Side-chain swaps in a nanobody designed against a DUF3630 domain-containing protein

Sequence of the target, a DUF3630 domain-containing protein: MTQYQFDNRHNVIIITPSEMPNDDDFELWAHLFLHSSEIKIGEFEAGADRHQMRFNYEQQGFNLNFEHYSNSVWINGEGQEANHLLAALTHYFLTQMQQ

Sequence of the starting nanobody: QVQLVESGGGLVQAGGSLRLSCAASGFTFSRSAMHWYRQAPGKEREWVAAIILISDSTHYADSVKGRFTISRDNAKNTVYLQMNSLKPEDTAVYYCNVRDFANIDSLESYWGQGTQVTVSA

Predicted starting complex, target first:
């Protein structure tokens, strides 16, 4: 079961997939992970060791990030208004998507 | 039962074109990613191209960018690889591979039997 932890010290949501997607599967995983009525998926950017999928929640921008070397997945907000929504977004994941 | 059937391989002269097909069944096509790999004799299997079917996002190996195009036909549950400006170095068995998350926590991967592409000088 995928787990979620809001880290208010760094303003990120730490995501621990039960099975970590490989680098070449992250884009598919991210689309399926973020698929919901309250989230509008934006652009995907692939880097050498880090990938990023942009999305909107409650009219604010966020990034879903994957780093291959450390096998890390986290969400950050794009600005202070988005940061204020991270706790609500964490709750949304825990209640609507963990089913 | 997932099934992948490649077709469209053959012998072609350098500079020519071929279109490979991968017909798929037994999974939710729109929730998957389809990949092409190739393997030349005596070499490791190498990745060639991918399409993320939920988003139509496409990706290519540097060695084929600008020459190969991956596309799909949802009505036929089929993915295509259009190969232009073929070189002898493209000679290989080409494999279709599907990546399908049965749920977000479980990745499944299936391979076809492959189709031979031979490019003569």
């Amino acid at each position: 079961m995928t787990q979620y932890q809001f880290d208010n010290r760094h303003n990120v949501i730490i995501i621990t997939p039960s099975e970590m997607p490989n680098d070449d599967d992250f884009e598919l995983w991210a689309h399926l992970f973020l698929h919901s009525s309250e989230i509008k998926i934006g652009e995907f950017e692939a880097g050498a060791d880090r990938h990023q999928m942009r999305f909107n929640y409650e009219q604010q921008g966020f990034n879903l990030n994957f780093e291959h070397y450390s096998n890390s997945v986290w969400i950050n907000g794009e600005g202070q208004e988005a940061n204020h929504l991270l706790a609500a977004l964490t709750h949304y994941f825990l209640t609507q998507m963990q089913q | 039962q997932v099934q992948l059937v490649e077709s469209g391989g053959g012998l072609v002269q350098a500079g020519g074109s071929l279109r490979l097909s991968c017909a798929a069944s037994g999974f939710t096509f729109s929730r998957s990613a389809m990949h092409w790999y190739r393997q030349a004799p005596g070499k490791e299997r190498e990745w060639v191209a991918a399409i993320i079917l939920i988003s139509d996002s496409t990706h290519y190996a540097d060695s084929v960018k600008g020459r190969f195009t991956i596309s799909r036909d949802n009505a036929k549950n089929t993915v295509y690889l259009q190969m232009n400006s073929l070189k002898p170095e493209d000679t290989a068995v080409y494999y279709c591979n599907v990546r399908d998350f049965a749920n977000i926590d479980s990745l499944e991967s299936y391979w076809g039997q492959g189709t031979q592409v031979t490019v003569s000088a």

The site was a largely helical patch of the target, where hydrophobic L28, W29, L32 and F33 lay alongside acidic D25 and E27, with H31, H35 and loop residues such as S18 and P21 nearby. The nanobody met it with all three binding loops, CDR1, CDR2 and CDR3. All structures and outcomes described here were computed, and none was measured in an assay. Each mutant was compared with the template, the best design up to that point. Numbering is sequential along each chain, and swaps always refer to the nanobody.

The first mutant carried I104P in CDR3, where isoleucine had packed against target W29, L32 and F33 and formed a backbone hydrogen bond with W29. The swap was expected to reduce affinity, and the starting design remained the template. No reliable binding pose emerged. Proline restricts the backbone and reaches less far than isoleucine, so it may have bent the loop or covered the hydrophobic patch poorly.

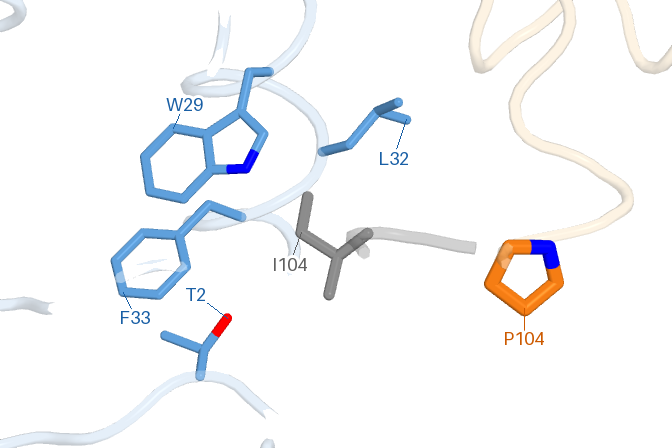
I104P laid onto the template's pose near target W29, L32 and F33, with the old side chain gray, the new one orange and target residues blue. Each close-up shows one of several predicted models, with close polar atoms joined by dashes; the text goes by what most predictions agree on, which may be fewer bonds.

H59K, R99K, F101I and I104Y were made together. In CDR2, H59 had hydrogen-bonded to target E27. In CDR3, R99 had formed a salt bridge with target D25, F101 had rested on target L28, W29 and L32, and I104 on W29, L32 and F33. The set was expected to reduce affinity and was dropped. Its placement was uncertain, and no single swap could be blamed. Lysine keeps arginine's charge but lacks its forked hydrogen-bonding group, while the swaps at 101 and 104 reshaped the hydrophobic contact surface.

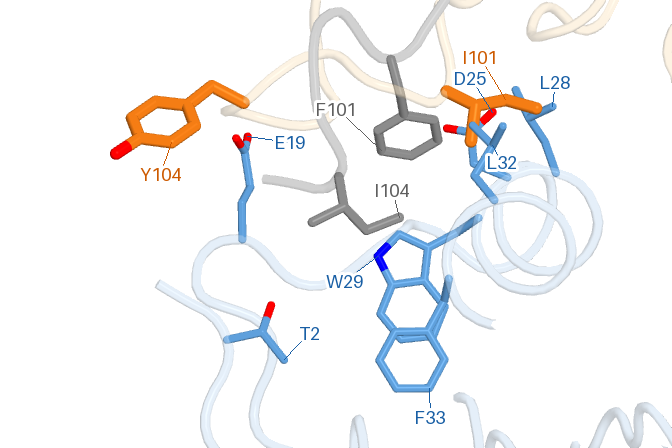
I104Y and F101I overlaid on the template's pose, with target L28, W29, L32 and F33.

S57F replaced a CDR2 serine that had hydrogen-bonded to target E27. A reduction in affinity was expected, so the template stood. The mutant had no dependable pose, but phenylalanine cannot supply the lost hydroxyl, and it probably put a bulky nonpolar ring beside a carboxylate that prefers polar partners.

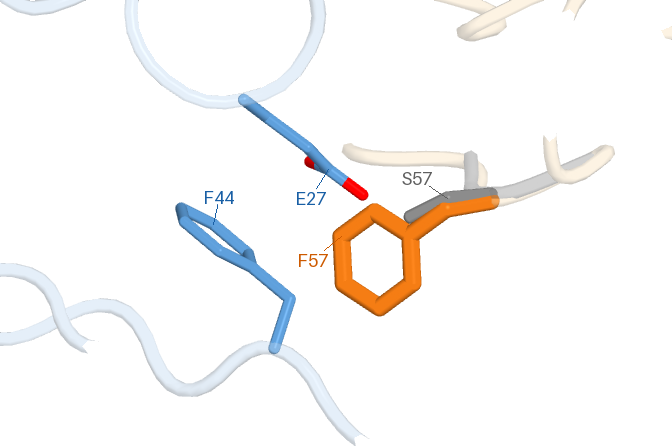
S57F superimposed on the template's pose, near target E27 and F44.

In CDR1, R31L changed an arginine that had lain against target L32. This swap was expected to reduce affinity and was not kept. The complex could not be modelled with confidence. Although leucine might seem a natural partner for another leucine, arginine's length or charged tip may have mattered more than added hydrophobicity.

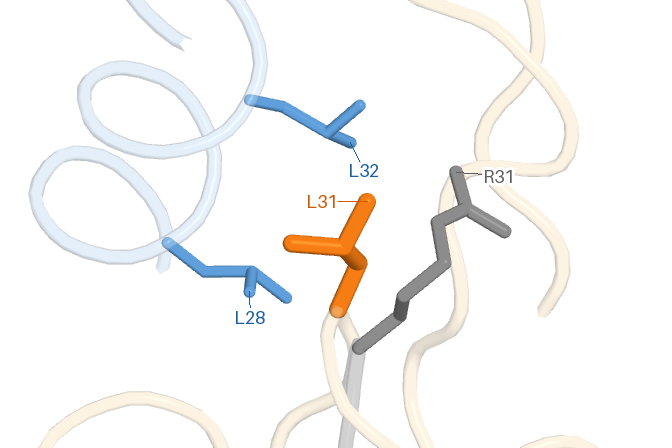
R31L beside target L28 and L32.

Another mutant combined R31S, S32T, I52L and L107V. In CDR1, R31 had contacted target L32 and S32 had grazed target L28. I52 in CDR2 had packed against target E27 and L28, and L107 in CDR3 against target D25. The combination was expected to reduce affinity, leaving the template unchanged. No clear pose was found. Shortening the side chains at 31 and 107 could have removed packing, though the individual effects were not separable.

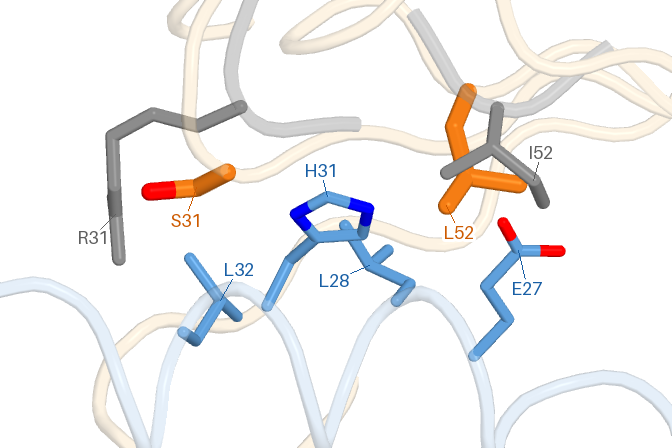
I52L and R31S with target E27, L28, H31 and L32.

I104L moved a branch point in the CDR3 side chain that had touched target W29, L32 and F33. It was expected to enhance affinity, and the mutant became the template. Leucine packed against target L32 and F33, while the contacts with W29, including the backbone hydrogen bond, dropped out of this model. Nanobody F101 gained contact with target P21, and nanobody D105 lost its hydrogen bond to target T2 and its packing on S18. Branching farther from the backbone may have let the loop settle better. The result also suggested that losing the W29 hydrogen bond would not alone explain the outcome with proline.

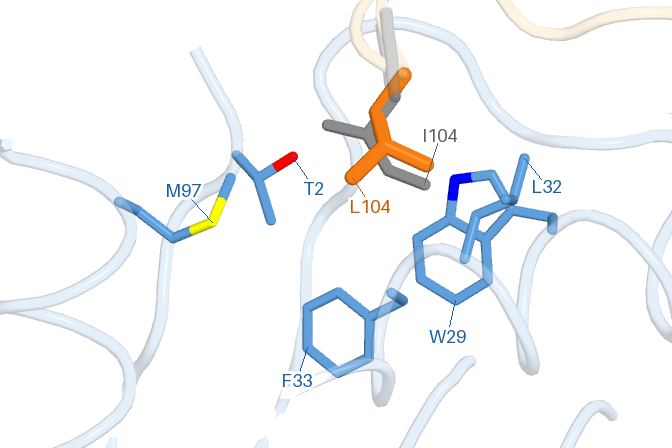
I104L among target W29, L32, F33 and M97.

D100N neutralized a CDR3 aspartate that had only brushed target L28. Affinity was expected to be enhanced, and the swap joined I104L in the template. Asparagine made marginal contact with target L28 and L32, too little to explain the gain. Removing a negative charge may have eased the approach to a site that carried the acidic D25 and E27.

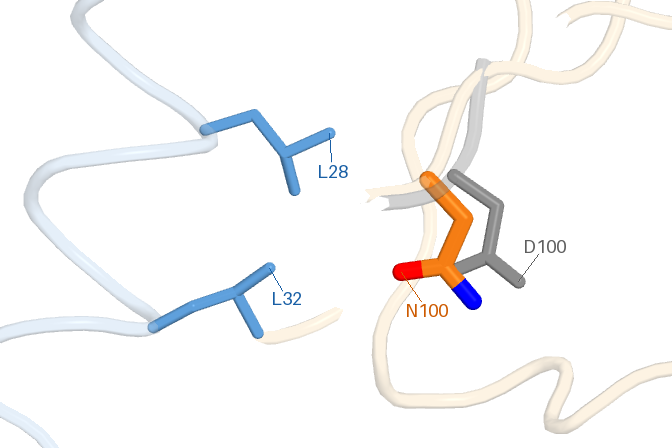
D100N near target L28 and L32.

L53I and S55A in CDR2 were combined with F101Y and S109N in CDR3. Neither L53 nor S109 had touched the target consistently, whereas S55 had packed against target H31, and F101 by then lay against target P21, D25, L28, W29 and L32. The set was expected to enhance affinity, and all its swaps were carried forward. A55 kept the contact with target H31, Y101 retained L28, W29 and L32 but not P21 or D25, and I53 and N109 had no lasting partner. Tyrosine preserved a flat ring for the hydrophobic patch and alanine stayed small, but the contacts did not reveal the source of the gain.

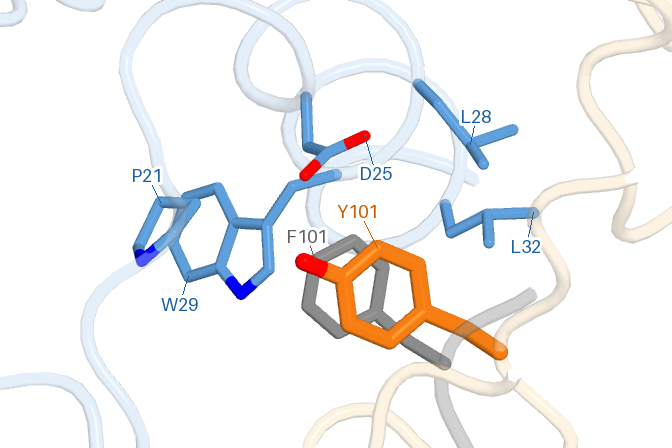
F101Y with target P21, D25, L28, W29 and L32.

I52K, L104P, D105A and L107I were introduced as a group. I52 had packed against target E27 and L28, and L104, in this template, against target W29, L32 and F33. D105 had hydrogen-bonded to target S18, and L107 had leaned on target D25. These swaps were expected to reduce affinity sharply and were discarded. No trustworthy pose was obtained. Proline had already been unfavorable at 104, alanine could not keep the side-chain hydrogen bond, and lysine brought charge next to target L28, so several causes were plausible.

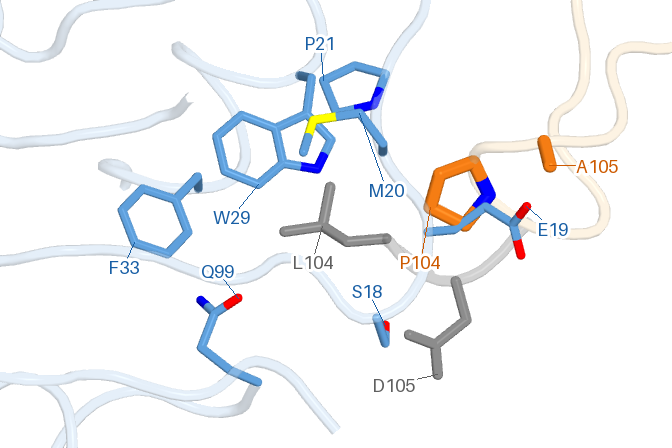
L104P and D105A laid onto the template's pose, with target S18, P21, W29 and F33.

The next mutant contained R31L, I52L, R99F and L104M. R31 had touched target L32, I52 target E27 and L28, and L104 target W29, L32 and F33, while R99 had paired with target D25. A large reduction in affinity was expected, and the template was retained. The binding mode was unresolved. Phenylalanine cannot form the salt bridge, a likely cost, but R31L had been unfavorable alone and may also have contributed.

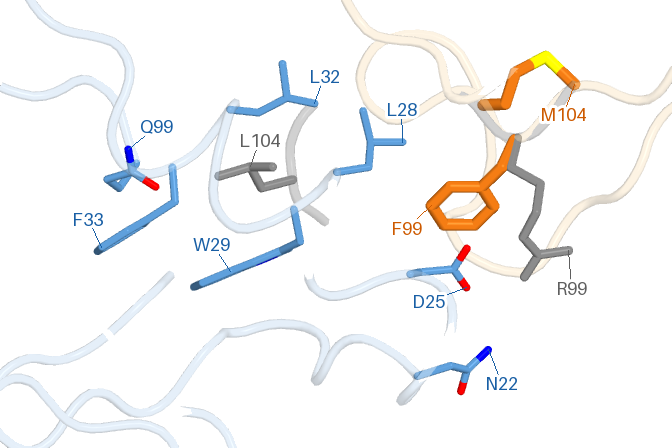
L104M and R99F overlaid on the template's pose, near target D25, W29, L32 and F33.

I52W exchanged the CDR2 isoleucine that had sat against target E27 and L28 for tryptophan. By itself it was expected to reduce affinity greatly, and it was set aside. No convincing pose remained. The indole was probably too large for a space that suited a compact aliphatic side chain and lay near the nanobody's hydrogen bonds to target E27.

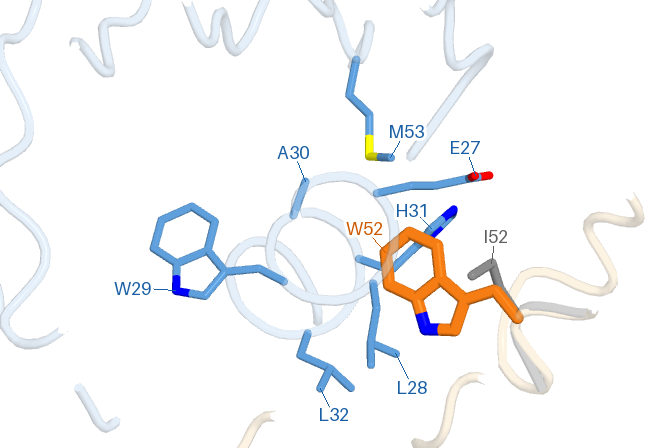
I52W superimposed on the template's pose, with target E27, L28, H31 and L32.

S30D added a negative charge in CDR1, where serine had scarcely reached target L32. It was expected to leave affinity essentially unchanged and was not adopted. Aspartate made the same faint contact. The position probably faced mostly solvent, where a charge would matter little.

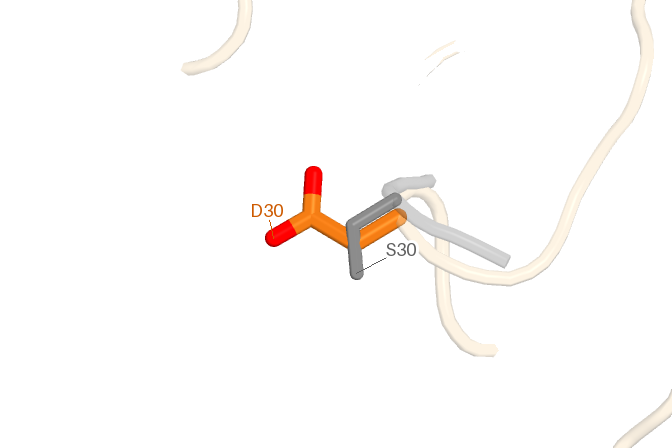
S30D, with no target residue close enough to be drawn.

R31I, Y101L, L104I and L107V were then combined. R31 had met target L32, Y101 target L28, W29 and L32, L104 target W29, L32 and F33, and L107 target D25. Together they were expected to reduce affinity substantially, and none was kept. The nanobody could not be placed reliably. The mutant reversed the favorable swap at 104, removed the ring at 101 and shortened two other contacting side chains, which suggested that hydrophobicity without the matching shape was insufficient.

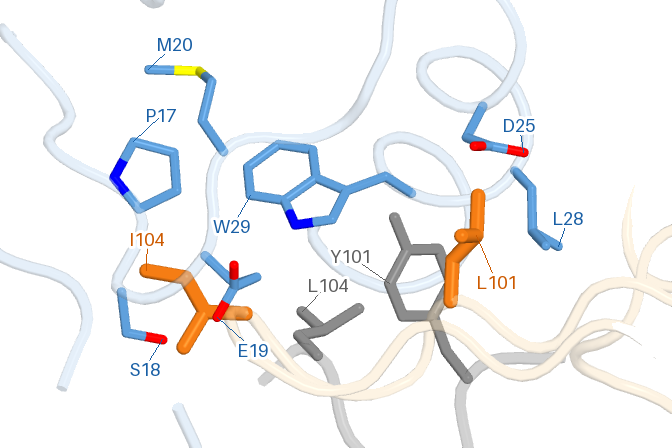
L104I and Y101L laid onto the template's pose, with target D25, L28 and W29.

S32V and A33G in CDR1 were joined with N100A and L104V in CDR3. S32 had skimmed target L28 and A33 had packed against it, N100 had no steady partner in this template, and L104 had covered target W29, L32 and F33. Affinity was expected to be much reduced, so the template stayed. The pose was again uncertain. Glycine and valine removed carbon atoms from contacting positions and may have left gaps, although neither swap was tested alone.

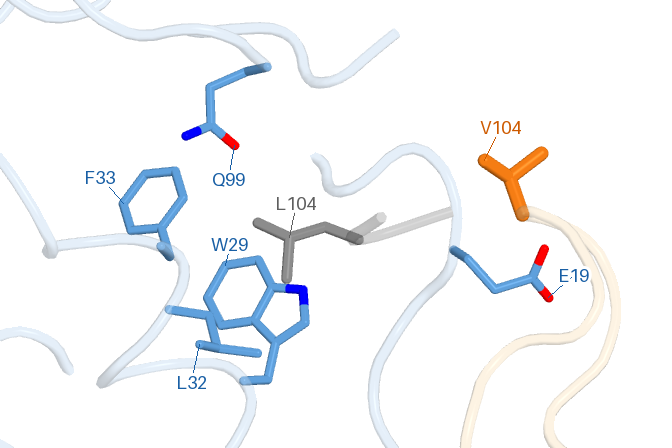
L104V overlaid on the template's pose, near target W29, L32 and F33.

R31Y put an aromatic ring in place of the CDR1 arginine that had packed against target L32. The swap was expected to reduce affinity by a wide margin and was rejected. Tyrosine still packed against that leucine, so the contacts did not account for the loss. As with R31L, the missing positive charge or flexible reach offered a possible explanation.

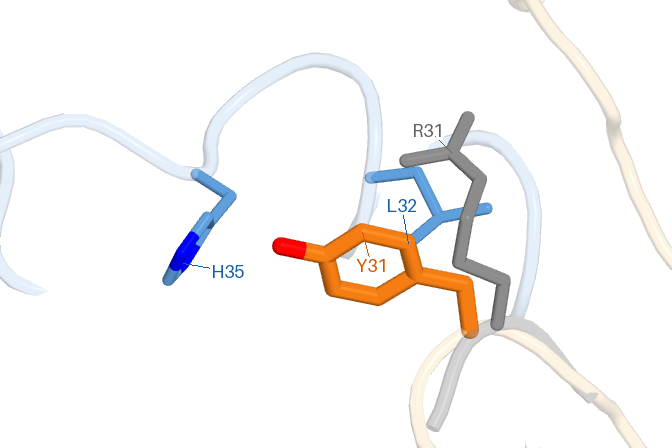
R31Y next to target L32 and H35.

S106T added a methyl group to a CDR3 serine that had made no consistent contact with the target. Little or no change in affinity was expected, and the template was left as it was. Threonine likewise found no stable partner, as might be anticipated for a conservative swap outside the contact surface.

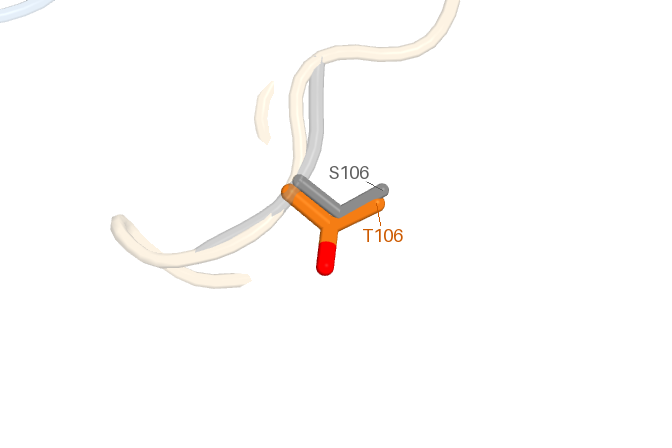
S106T, with no target residue near enough to be shown.

The best design overall carried L53I, S55A, D100N, F101Y, I104L and S109N. It was expected to enhance affinity greatly relative to the starting nanobody, although its modelled interface was only moderately certain.

Sequence of the final nanobody: QVQLVESGGGLVQAGGSLRLSCAASGFTFSRSAMHWYRQAPGKEREWVAAIIIIADSTHYADSVKGRFTISRDNAKNTVYLQMNSLKPEDTAVYYCNVRNYANLDSLENYWGQGTQVTVSA

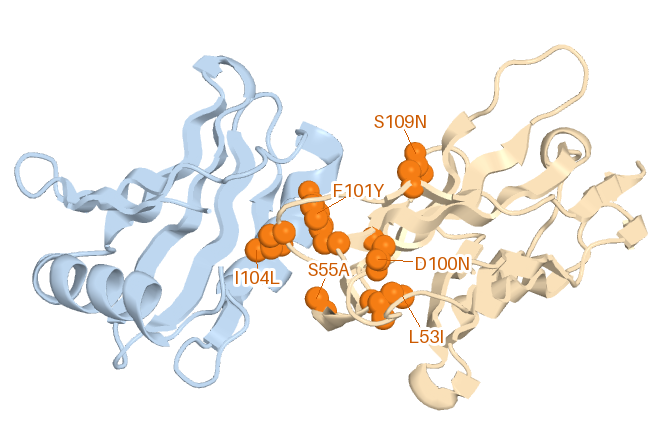
The whole final complex, with the target pale blue, the nanobody pale orange and side chains that differ from the start as orange spheres.

The predictions favored a binder that covered the target's L28, W29, L32 and F33 with an aromatic ring at 101 and leucine at 104, supported by compact A33 and I52 against target L28. Around this core they favored polar partners for the target's acids, with R99 facing D25 and S57 and H59 facing E27. Nanobody D105 bonded to target S18, L107 packed on target D25, and I54 and A55 rested on target H31, although these positions were never varied alone. Arginine was preferred at 31 and neutral asparagine over aspartate at 100, while 30 and 106 tolerated the swaps tried. The models argued against proline at 104, bulky rings at 52 or 57, and leucine or tyrosine at 31, and, less directly, against shrinking the hydrophobic contacts or giving up the salt bridge.